# Refining an antibody Fv against a HigB family toxin

The starting design was an antibody Fv modelled against a Deinococcus HigB family toxin, part of a type II toxin-antitoxin system.

Target: MNVITSATLRRVQAEYPDAAAALEEWHTIVRRSTFANFAEIRDAFATASWVGPDYVIFNIRGNHYRLITRVNFPYQSFFLKHFLTHTEYDHWEP

Starting design: VH: EVQLVQSGAEVKKPGSSVKVSCKASGGIFSYYRYSWVRQAPGQGLEWMGGIILLLDLINYAQKFQGRVTITADESTSTAYMELSSLRSEDTAVYYCARGPMGETIPASWGQGTLVTVSS VL: NFMLTQPHSVSESPGKTVTISCTRSSGSFSDSPVYWYQQRPGSAPTTVIYRNTKRPSGVPDRFSGSIDSSSNSASLTISGLKTEDEADYYCQSSDLSTSVLVFGGGTKLTVL

Predicted complex (target, then binder):
């Protein structure tokens, strides 16, 4: 699937160097995948969250970061929307 | 730590509207899911709708579509629910509830706002 | 949309175990988890189980949640019943594709 945009991803990796390797790992999996629905995304990313209709939230570097995306399955694309630190993204602590 | 403080009780006439407020403390207001849930006397919990301001995401239960409007003001950390064309069966306690945007869980609840609709 | 069906009431003696069921009319709890809330009279609800089986901090381990995929149902089990467990219990789930939340009708637990 495509990532829109690669420039945005590189900017996030530069701003958050400790997340860069995890974001590259995420990008590698996504680039090589052809997800048809959220269930297939969850199979590849067990901690991913779906916020309907088309938001998908990924955990990056464990619980340290959240990558918020919009997915378009017909166009096989993820659109990068937000990148939040753990402090910015409210956590549920059991 | 986390507090949701709702506006006070209201008495309304049939055909009018009510707007209930929910002021949040703690965390970044726009990063949460805010839900509105009502409970008629002696009845169960009923979801009305919710908002995630960061995602520009607002949705309503089908039953209330066209009568309910949910808004939020980040500058005051306040969510609002407005219910129009009030009927006697709209008499209920109205709760706001807050949870993480990626979870469908209301983790924190407001104290509730009693709305009484009587002629 | 889907419905969540709970028994109207259950009762059991102190020290015993009770199970409260929640049956989902369509979709799966594997895709959209169940949550369980306790509500005492005059109070707002509180979470006792989240994401099917997990307990929030401060909830006693005698509260447990489970899923049965074959019957498309969830269960809240309370062992070692105490009189303070007497409350209304609600299950809740959602349709993730539409972000619609659904509550069960509620179950009144009486501890005799």
């Amino acid at each position: 699937m495509n990532v829109i945009t690669s420039a945005t991803l590189r900017r996030v990796q530069a701003e958050y160097p400790d997340a860069a390797a995890a974001l590259e790992e995420w990008h590698t999996i996504v680039r090589r995948s052809t997800f048809a629905n959220f269930a297939e995304i969850r199979d590849a990313f067990a901690t991913a969250s779906w916020v309907g209709p088309d938001y998908v939230i990924f955990n990056i570097r464990g619980n340290h970061y959240r990558l918020i995306t919009r997915v378009n399955f017909p166009y096989q694309s993820f659109f990068l929307k937000h990148f939040l630190t753990h402090t910015e993204y409210d956590h549920w602590e059991p | 730590e986390v507090q949701l403080v709702q506006s006070g009780a209201e008495v309304k006439k049939p055909g009018s509207s009510v707007k209930v407020s929910c002021k949040a403390s703690g965390g970044i207001f726009s990063y949460y899911r805010y839900s509105w849930v009502r409970q008629a006397p002696g009845q169960g919990l009923e979801w009305m709708g919710g908002i995630i301001l960061l995602l520009d995401l607002i949705n309503y239960a089908q039953k209330f579509q066209g009568r309910v409007t949910i808004t939020a003001d980040e500058s005051t950390s306040t969510a609002y629910m407005e219910l129009s064309s009030l009927r006697s069966e709209d008499t209920a306690v109205y709760y706001c509830a807050r949870g993480p945007m990626g979870e469908t869980i209301p983790a924190s609840w407001g104290q509730g706002t009693l709305v009484t609709v009587s002629s | 949309n889907f419905m969540l069906t709970q028994p109207h009431s259950v009762s059991e003696s102190p020290g015993k175990t009770v199970t409260i069921s929640c049956t989902r009319s369509s979709g799966s709890f594997s895709d959209s988890p169940v949550y369980w809330y306790q509500q005492r009279p005059g109070s707002a609800p509180t979470t006792v189980i989240y994401r099917n089986t997990k307990r929030p901090s401060g909830v006693p381990d005698r509260f447990s949640g489970s899923i049965d995929s074959s019957s498309n149902s969830a269960s809240l089990t309370i062992s070692g019943l105490k009189t303070e467990d007497e409350a209304d219990y609600y299950c809740q789930s959602s349709d993730l594709s539409t972000s619609v939340l659904v509550f069960g009708g509620g179950t009144k637990l009486t501890v005799l």

Residues are numbered sequentially along each chain. In VH, Met101 of CDR-H3 lay against target Ile57, Ile68 and Tyr89, while CDR-H2 leucines covered target Tyr55 and His82. Both chains gathered around target Trp92, and VL CDR-L3 met target Trp50 and Gly52. All structures, and every gain or loss in binding, came from calculation rather than experiment.

## VH tyrosine 31 to lysine and tyrosine 32 to arginine; VL tyrosine 50 to methionine

VH Tyr31 rested on target Leu84 and Glu88, VL Tyr50 met target Trp92 and Pro94, and VH Tyr32 had no steady partner. The variant was predicted to bind far worse and could not be placed reliably. Two aromatic contact residues had gone together, so no single substitution could be blamed.

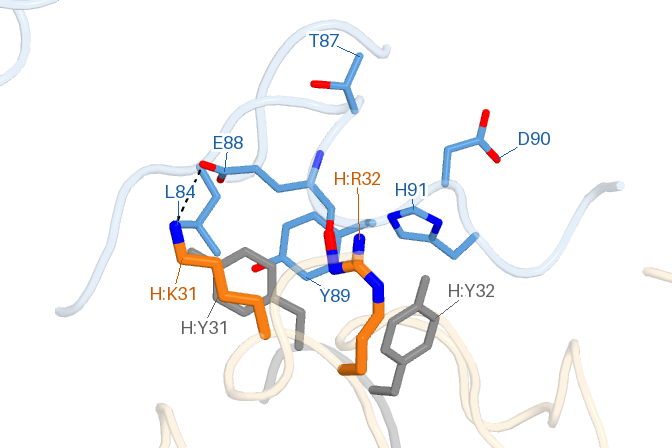
VH tyrosine 31 to lysine and tyrosine 32 to arginine (old side chains gray, new orange) near target Leu84, Glu88 and Tyr89 (blue). In every panel, a dashed line is a polar contact in that particular model; the description keeps to bonds found in a majority of the models.

## VH tyrosine 32 to arginine

The unengaged VH Tyr32 was replaced alone in the starting design. Predicted affinity was higher, and this became the best design so far. Arginine hydrogen-bonded to the backbone of target Glu88 and Tyr89, probably because its long side chain brought donors within reach of carbonyl oxygens.

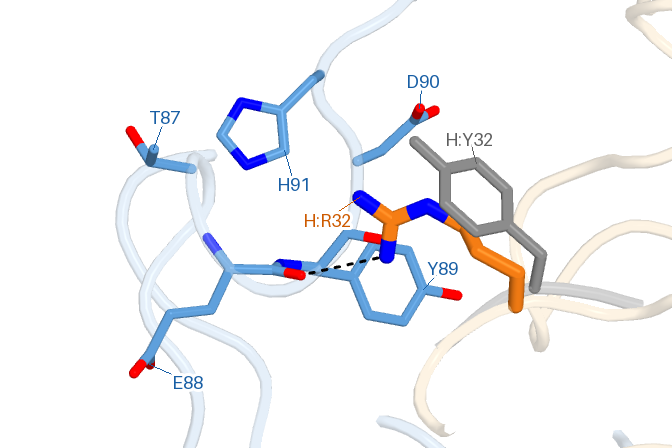
VH tyrosine 32 to arginine beside target Glu88 and Tyr89.

## VH methionine 101 to isoleucine

VH Met101 spanned target Ile57, Ile68 and Tyr89. The calculation disfavored isoleucine, which reached only Tyr89. VL Thr47 gained contact with target Trp92, while VH Ile28 left target Glu88. A shorter, branched side chain apparently filled the hydrophobic patch less well.

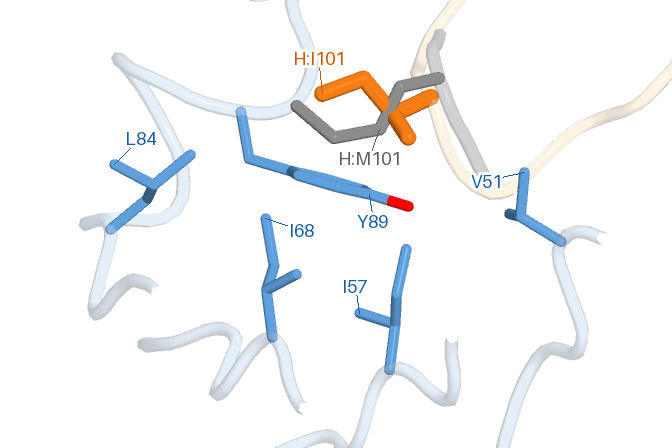
VH methionine 101 to isoleucine with target Ile57, Ile68 and Tyr89.

## VH tyrosine 31 to lysine

VH Tyr31 still lay against target Leu84 and Glu88. With lysine, predicted affinity was much lower, and no dependable complex emerged. Placing a charge beside the leucine may have cost more than attraction to the glutamate repaid.

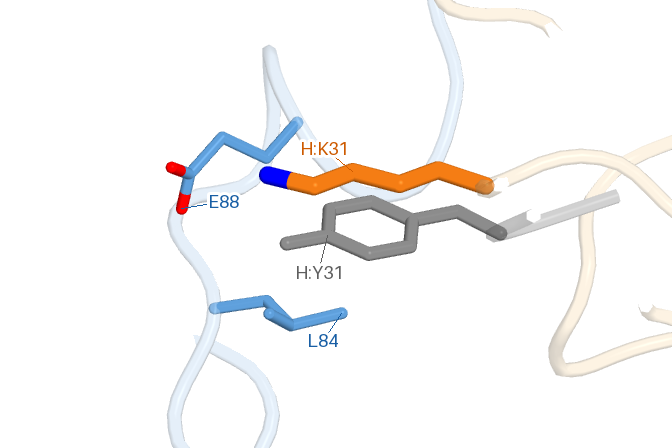
VH tyrosine 31 to lysine, overlaid on the earlier pose, near target Leu84 and Glu88.

## VH glycine 27 to serine, leucine 54 to threonine and methionine 101 to valine

In VH, Gly27 grazed target His91, Leu54 touched target His82, and Met101 occupied the hydrophobic patch. The calculation strongly disfavored the variant and left its placement uncertain. Shrinking two nonpolar side chains was a plausible cause, although the substitutions were not separated.

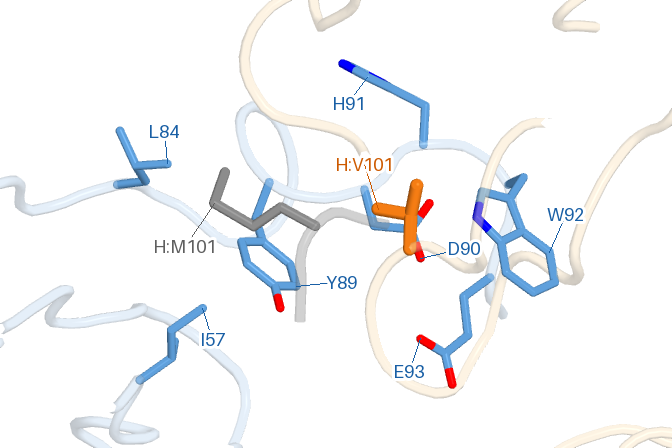
VH methionine 101 to valine, overlaid on the earlier pose, near target Ile57 and Tyr89.

## VH proline 100 to glycine; VL leucine 96 to phenylalanine

VH Pro100 touched target Trp92; VL Leu96 met target Trp50 and shared a backbone hydrogen bond with Gly52. Predicted binding was far worse, with no trustworthy arrangement. Glycine may have loosened CDR-H3, or phenylalanine may have crowded the interface.

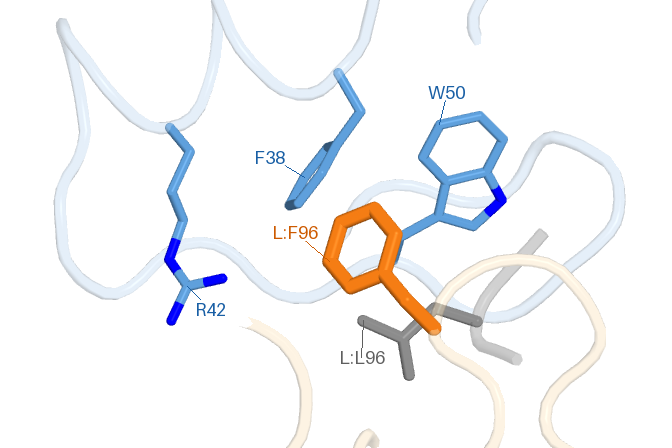
VL leucine 96 to phenylalanine near target Phe38, Arg42 and Trp50.

## VH alanine 107 to leucine

VH Ala107 sat against target Trp92. The leucine variant was predicted to bind worse. It touched the same ring and found no new partner, suggesting that aliphatic bulk alone offered little here.

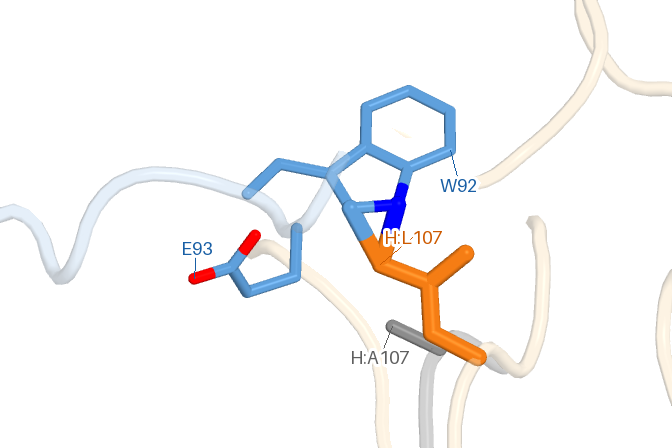
VH alanine 107 to leucine beside target Trp92 and Glu93.

## VH isoleucine 28 to lysine and glycine 99 to methionine

VH Ile28 leaned on target Glu88, whereas VH Gly99 made no lasting contact. Predicted affinity fell sharply, and the complex could not be modelled with confidence. Either losing the isoleucine's packing or crowding the base of CDR-H3 could have been responsible.

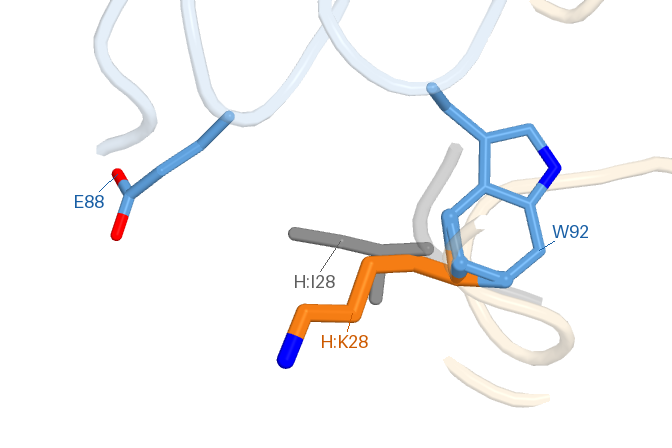
VH isoleucine 28 to lysine with target Glu88 and Trp92.

## VH leucine 54 to tyrosine

VH Leu54 rested against target His82. Tyrosine was heavily disfavored by the calculation, which found no convincing binding mode. Its ring may have been too large for the site.

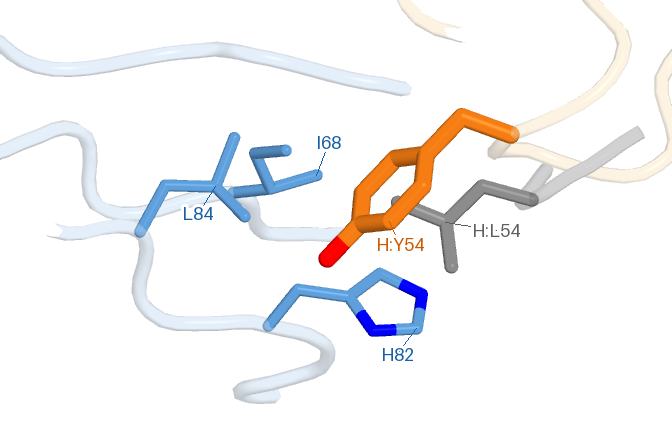
VH leucine 54 to tyrosine near target His82 and Leu84.

## VH tyrosine 31 to threonine and alanine 107 to tyrosine

VH Tyr31 contacted target Leu84 and Glu88, and VH Ala107 contacted target Trp92. This variant was predicted to bind better, and both substitutions were carried forward with VH Arg32. Threonine kept the Leu84 contact and hydrogen-bonded to the Glu88 backbone; the new tyrosine lay on Trp92 and hydrogen-bonded to target Asp90. Each combined packing with a polar bond, so either could have supplied the gain.

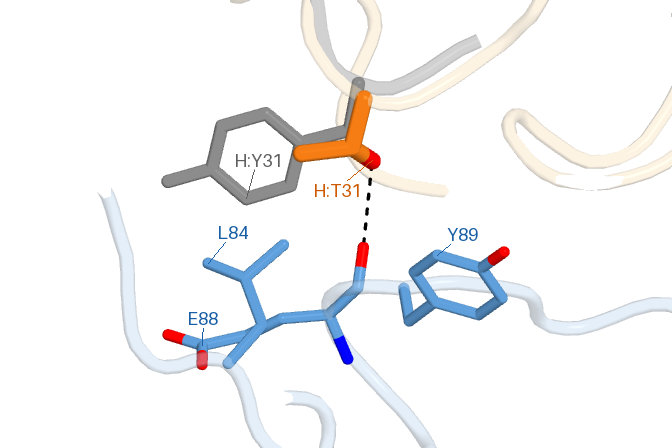
VH tyrosine 31 to threonine beside target Leu84 and Glu88.

## VH leucine 54 to tyrosine, alongside Thr31 and Tyr107

In the updated design, VH Leu54 still touched target His82. Tyrosine again gave much lower predicted affinity. It hydrogen-bonded to His82 and packed against both that residue and target Leu84, but VH Thr31 lost its own Leu84 contact. The ring seemingly gained contacts at a neighbor's expense.

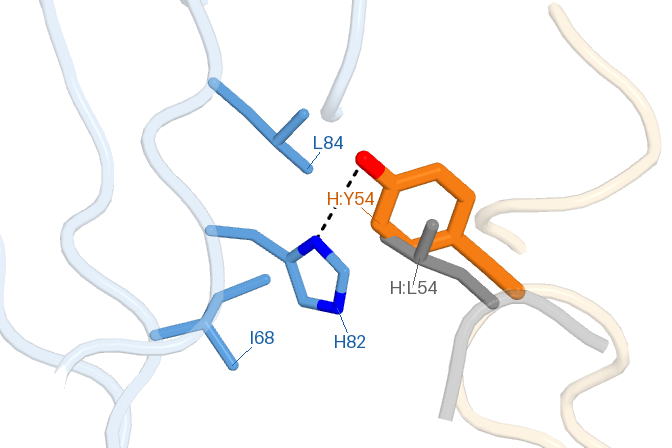
VH leucine 54 to tyrosine with target Ile68, His82 and Leu84.

## VH methionine 101 to isoleucine, alongside Thr31 and Tyr107

VH Met101 continued to bridge target Ile57, Ile68 and Tyr89. Isoleucine lowered predicted affinity, this time retaining only Ile57. In both backgrounds, methionine's flexible reach seemed necessary to cover the whole patch.

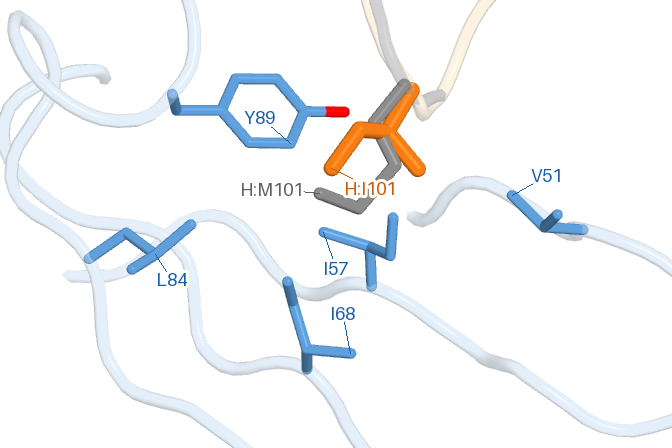
VH methionine 101 to isoleucine among target Ile57, Ile68 and Tyr89.

## VL serine 97 to aspartate and leucine 101 to methionine

VL Ser97 touched target Trp50, while VL Leu101 had no regular target partner. The pair was disfavored by the calculation. The aspartate's backbone hydrogen-bonded to Trp50, and methionine remained unengaged. VL Leu96 lost its bond to target Gly52 and VH Thr31 left target Leu84, suggesting a shift that either substitution might have caused.

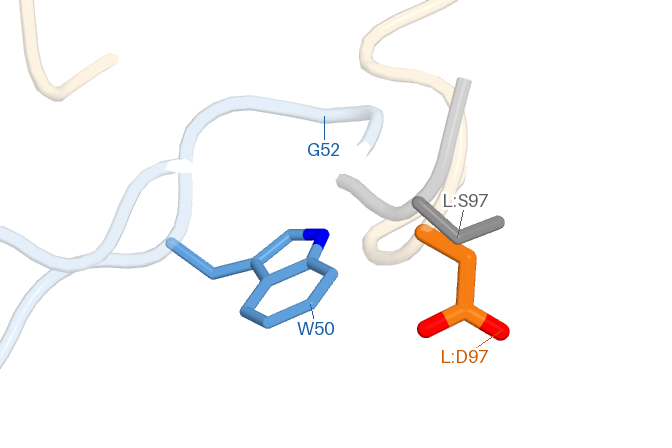
VL serine 97 to aspartate near target Trp50 and Gly52.

## VH arginine 32 to histidine; VL aspartate 95 to glutamate and serine 97 to aspartate

VH Arg32 bonded to the backbone of target Glu88 and Tyr89 and formed a salt bridge with Asp90. VL Ser97 touched target Trp50, and VL Asp95 had no steady contact. Predicted affinity rose, making this the best design so far.

Histidine hydrogen-bonded to the target His91 backbone. VL Asp97 lay against Trp50 and bonded to the target Gly52 backbone, while VL Leu96 lost its Gly52 bond and VL Glu95 stayed unengaged. Elsewhere, VH Pro100, VL Asp31 and VL Pro56 picked up target Tyr89, Arg42 and Trp92, respectively. These additions may have outweighed the lost salt bridge, but the credit could not be divided.

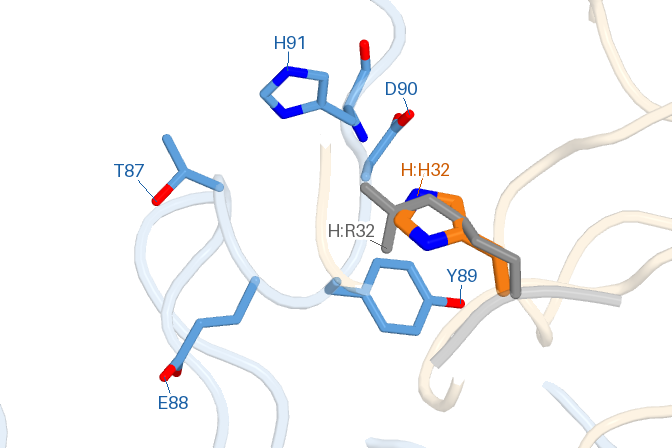
VH arginine 32 to histidine beside target Glu88, Asp90 and His91.

## VH leucine 54 to valine; VL aspartate 97 to glutamate and threonine 98 to tyrosine

VH Leu54 met target His82, VL Asp97 engaged target Trp50 and Gly52, and VL Thr98 hydrogen-bonded to the Trp50 backbone. The variant was predicted to bind much worse. Valine and glutamate kept their predecessors' partners, but tyrosine made no stable contact, and bonds to target His91 and Arg42 disappeared. Losing threonine's backbone pairing plausibly contributed.

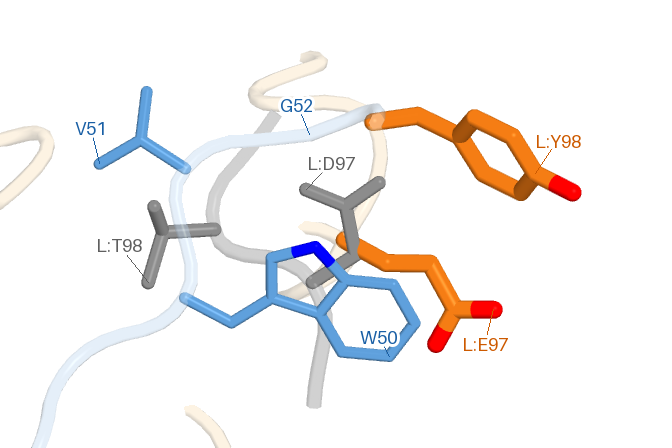
VL aspartate 97 to glutamate and threonine 98 to tyrosine along target Trp50, Val51 and Gly52.

## VH proline 106 to leucine

VH Pro106 had no persistent target contact. The calculation favored leucine, and it was retained. Leucine had no such contact either, so direct interactions did not explain the gain. Neighboring VH Ile105 now reached target Trp92, perhaps because removing proline let the loop adjust, although VL Leu96 left target Ala39.

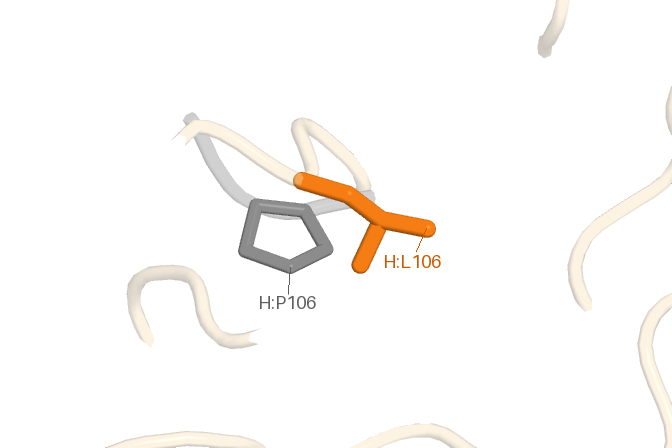
VH proline 106 to leucine, with no target residue near enough to show.

## VL aspartate 97 to asparagine

VL Asp97 rested on target Trp50 and bonded to the Gly52 backbone. Predicted affinity was lower with asparagine, which only brushed target Trp50, Gly52 and Pro53. VL Thr98 lost its backbone pairing with Trp50, and VH Pro100 and Gly102 lost contacts with target Tyr89 and Ser49, respectively. Since size hardly changed, the carboxylate probably mattered.

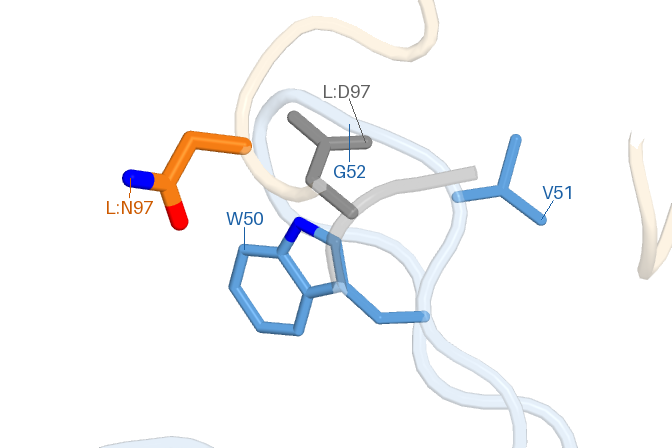
VL aspartate 97 to asparagine beside target Trp50 and Gly52.

## VL aspartate 97 to serine

This substitution returned VL Asp97, the partner of target Trp50 and Gly52, to its original identity. The calculation disfavored it. Serine made only glancing contacts, and although VL Leu96 gained a hydrogen bond to Trp50, bonds to target Ser49 and Arg42 were lost. Aspartate thus appeared useful in this background, possibly as a stronger acceptor for a backbone amide.

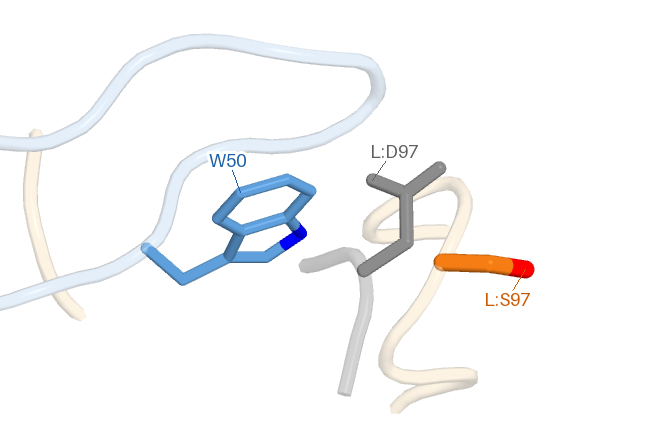
VL aspartate 97 to serine near target Trp50, with the earlier binder overlaid on the new pose.

## What the predictions favored

The best design overall was the variant that introduced VH Leu106: VH: EVQLVQSGAEVKKPGSSVKVSCKASGGIFSTHRYSWVRQAPGQGLEWMGGIILLLDLINYAQKFQGRVTITADESTSTAYMELSSLRSEDTAVYYCARGPMGETILYSWGQGTLVTVSS VL: NFMLTQPHSVSESPGKTVTISCTRSSGSFSDSPVYWYQQRPGSAPTTVIYRNTKRPSGVPDRFSGSIDSSSNSASLTISGLKTEDEADYYCQSSELDTSVLVFGGGTKLTVL

It carried VH Thr31, His32, Leu106 and Tyr107 with VL Glu95 and Asp97. Its interface was modelled confidently, and it was predicted to bind far better than the starting design.

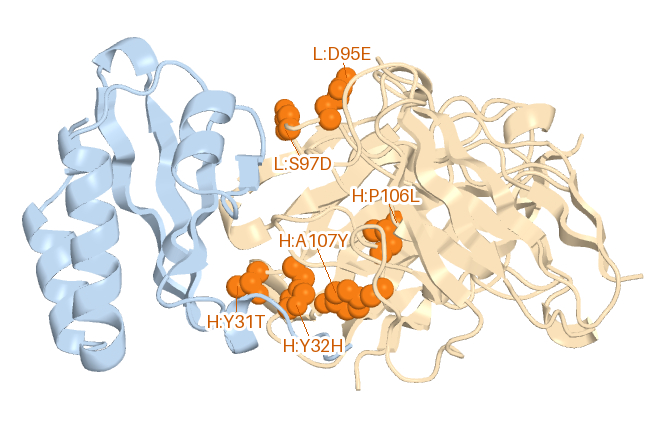
The final complex, with the target pale blue, the binder pale orange and substituted side chains as orange spheres.

The predictions favored a long, flexible hydrophobic side chain at VH 101 for target Ile57, Ile68 and Tyr89, and leucine at VH 54 for target His82. VH Leu55 and Leu57 covered target Tyr55, while VH Ile105 and Tyr107 joined VL Tyr50 and Pro56 around target Trp92.

Around this packing, they favored side chains that hydrogen-bonded to the target backbone: threonine at VH 31, histidine or arginine at VH 32, aspartate at VL 97 and threonine at VL 98. Leucine was preferred to proline at VH 106, probably through loop shape.

The substitutions to avoid, each predicted to weaken binding on its own, were lysine at VH 31, tyrosine at VH 54, isoleucine at VH 101, leucine at VH 107, and asparagine or serine in place of VL Asp97.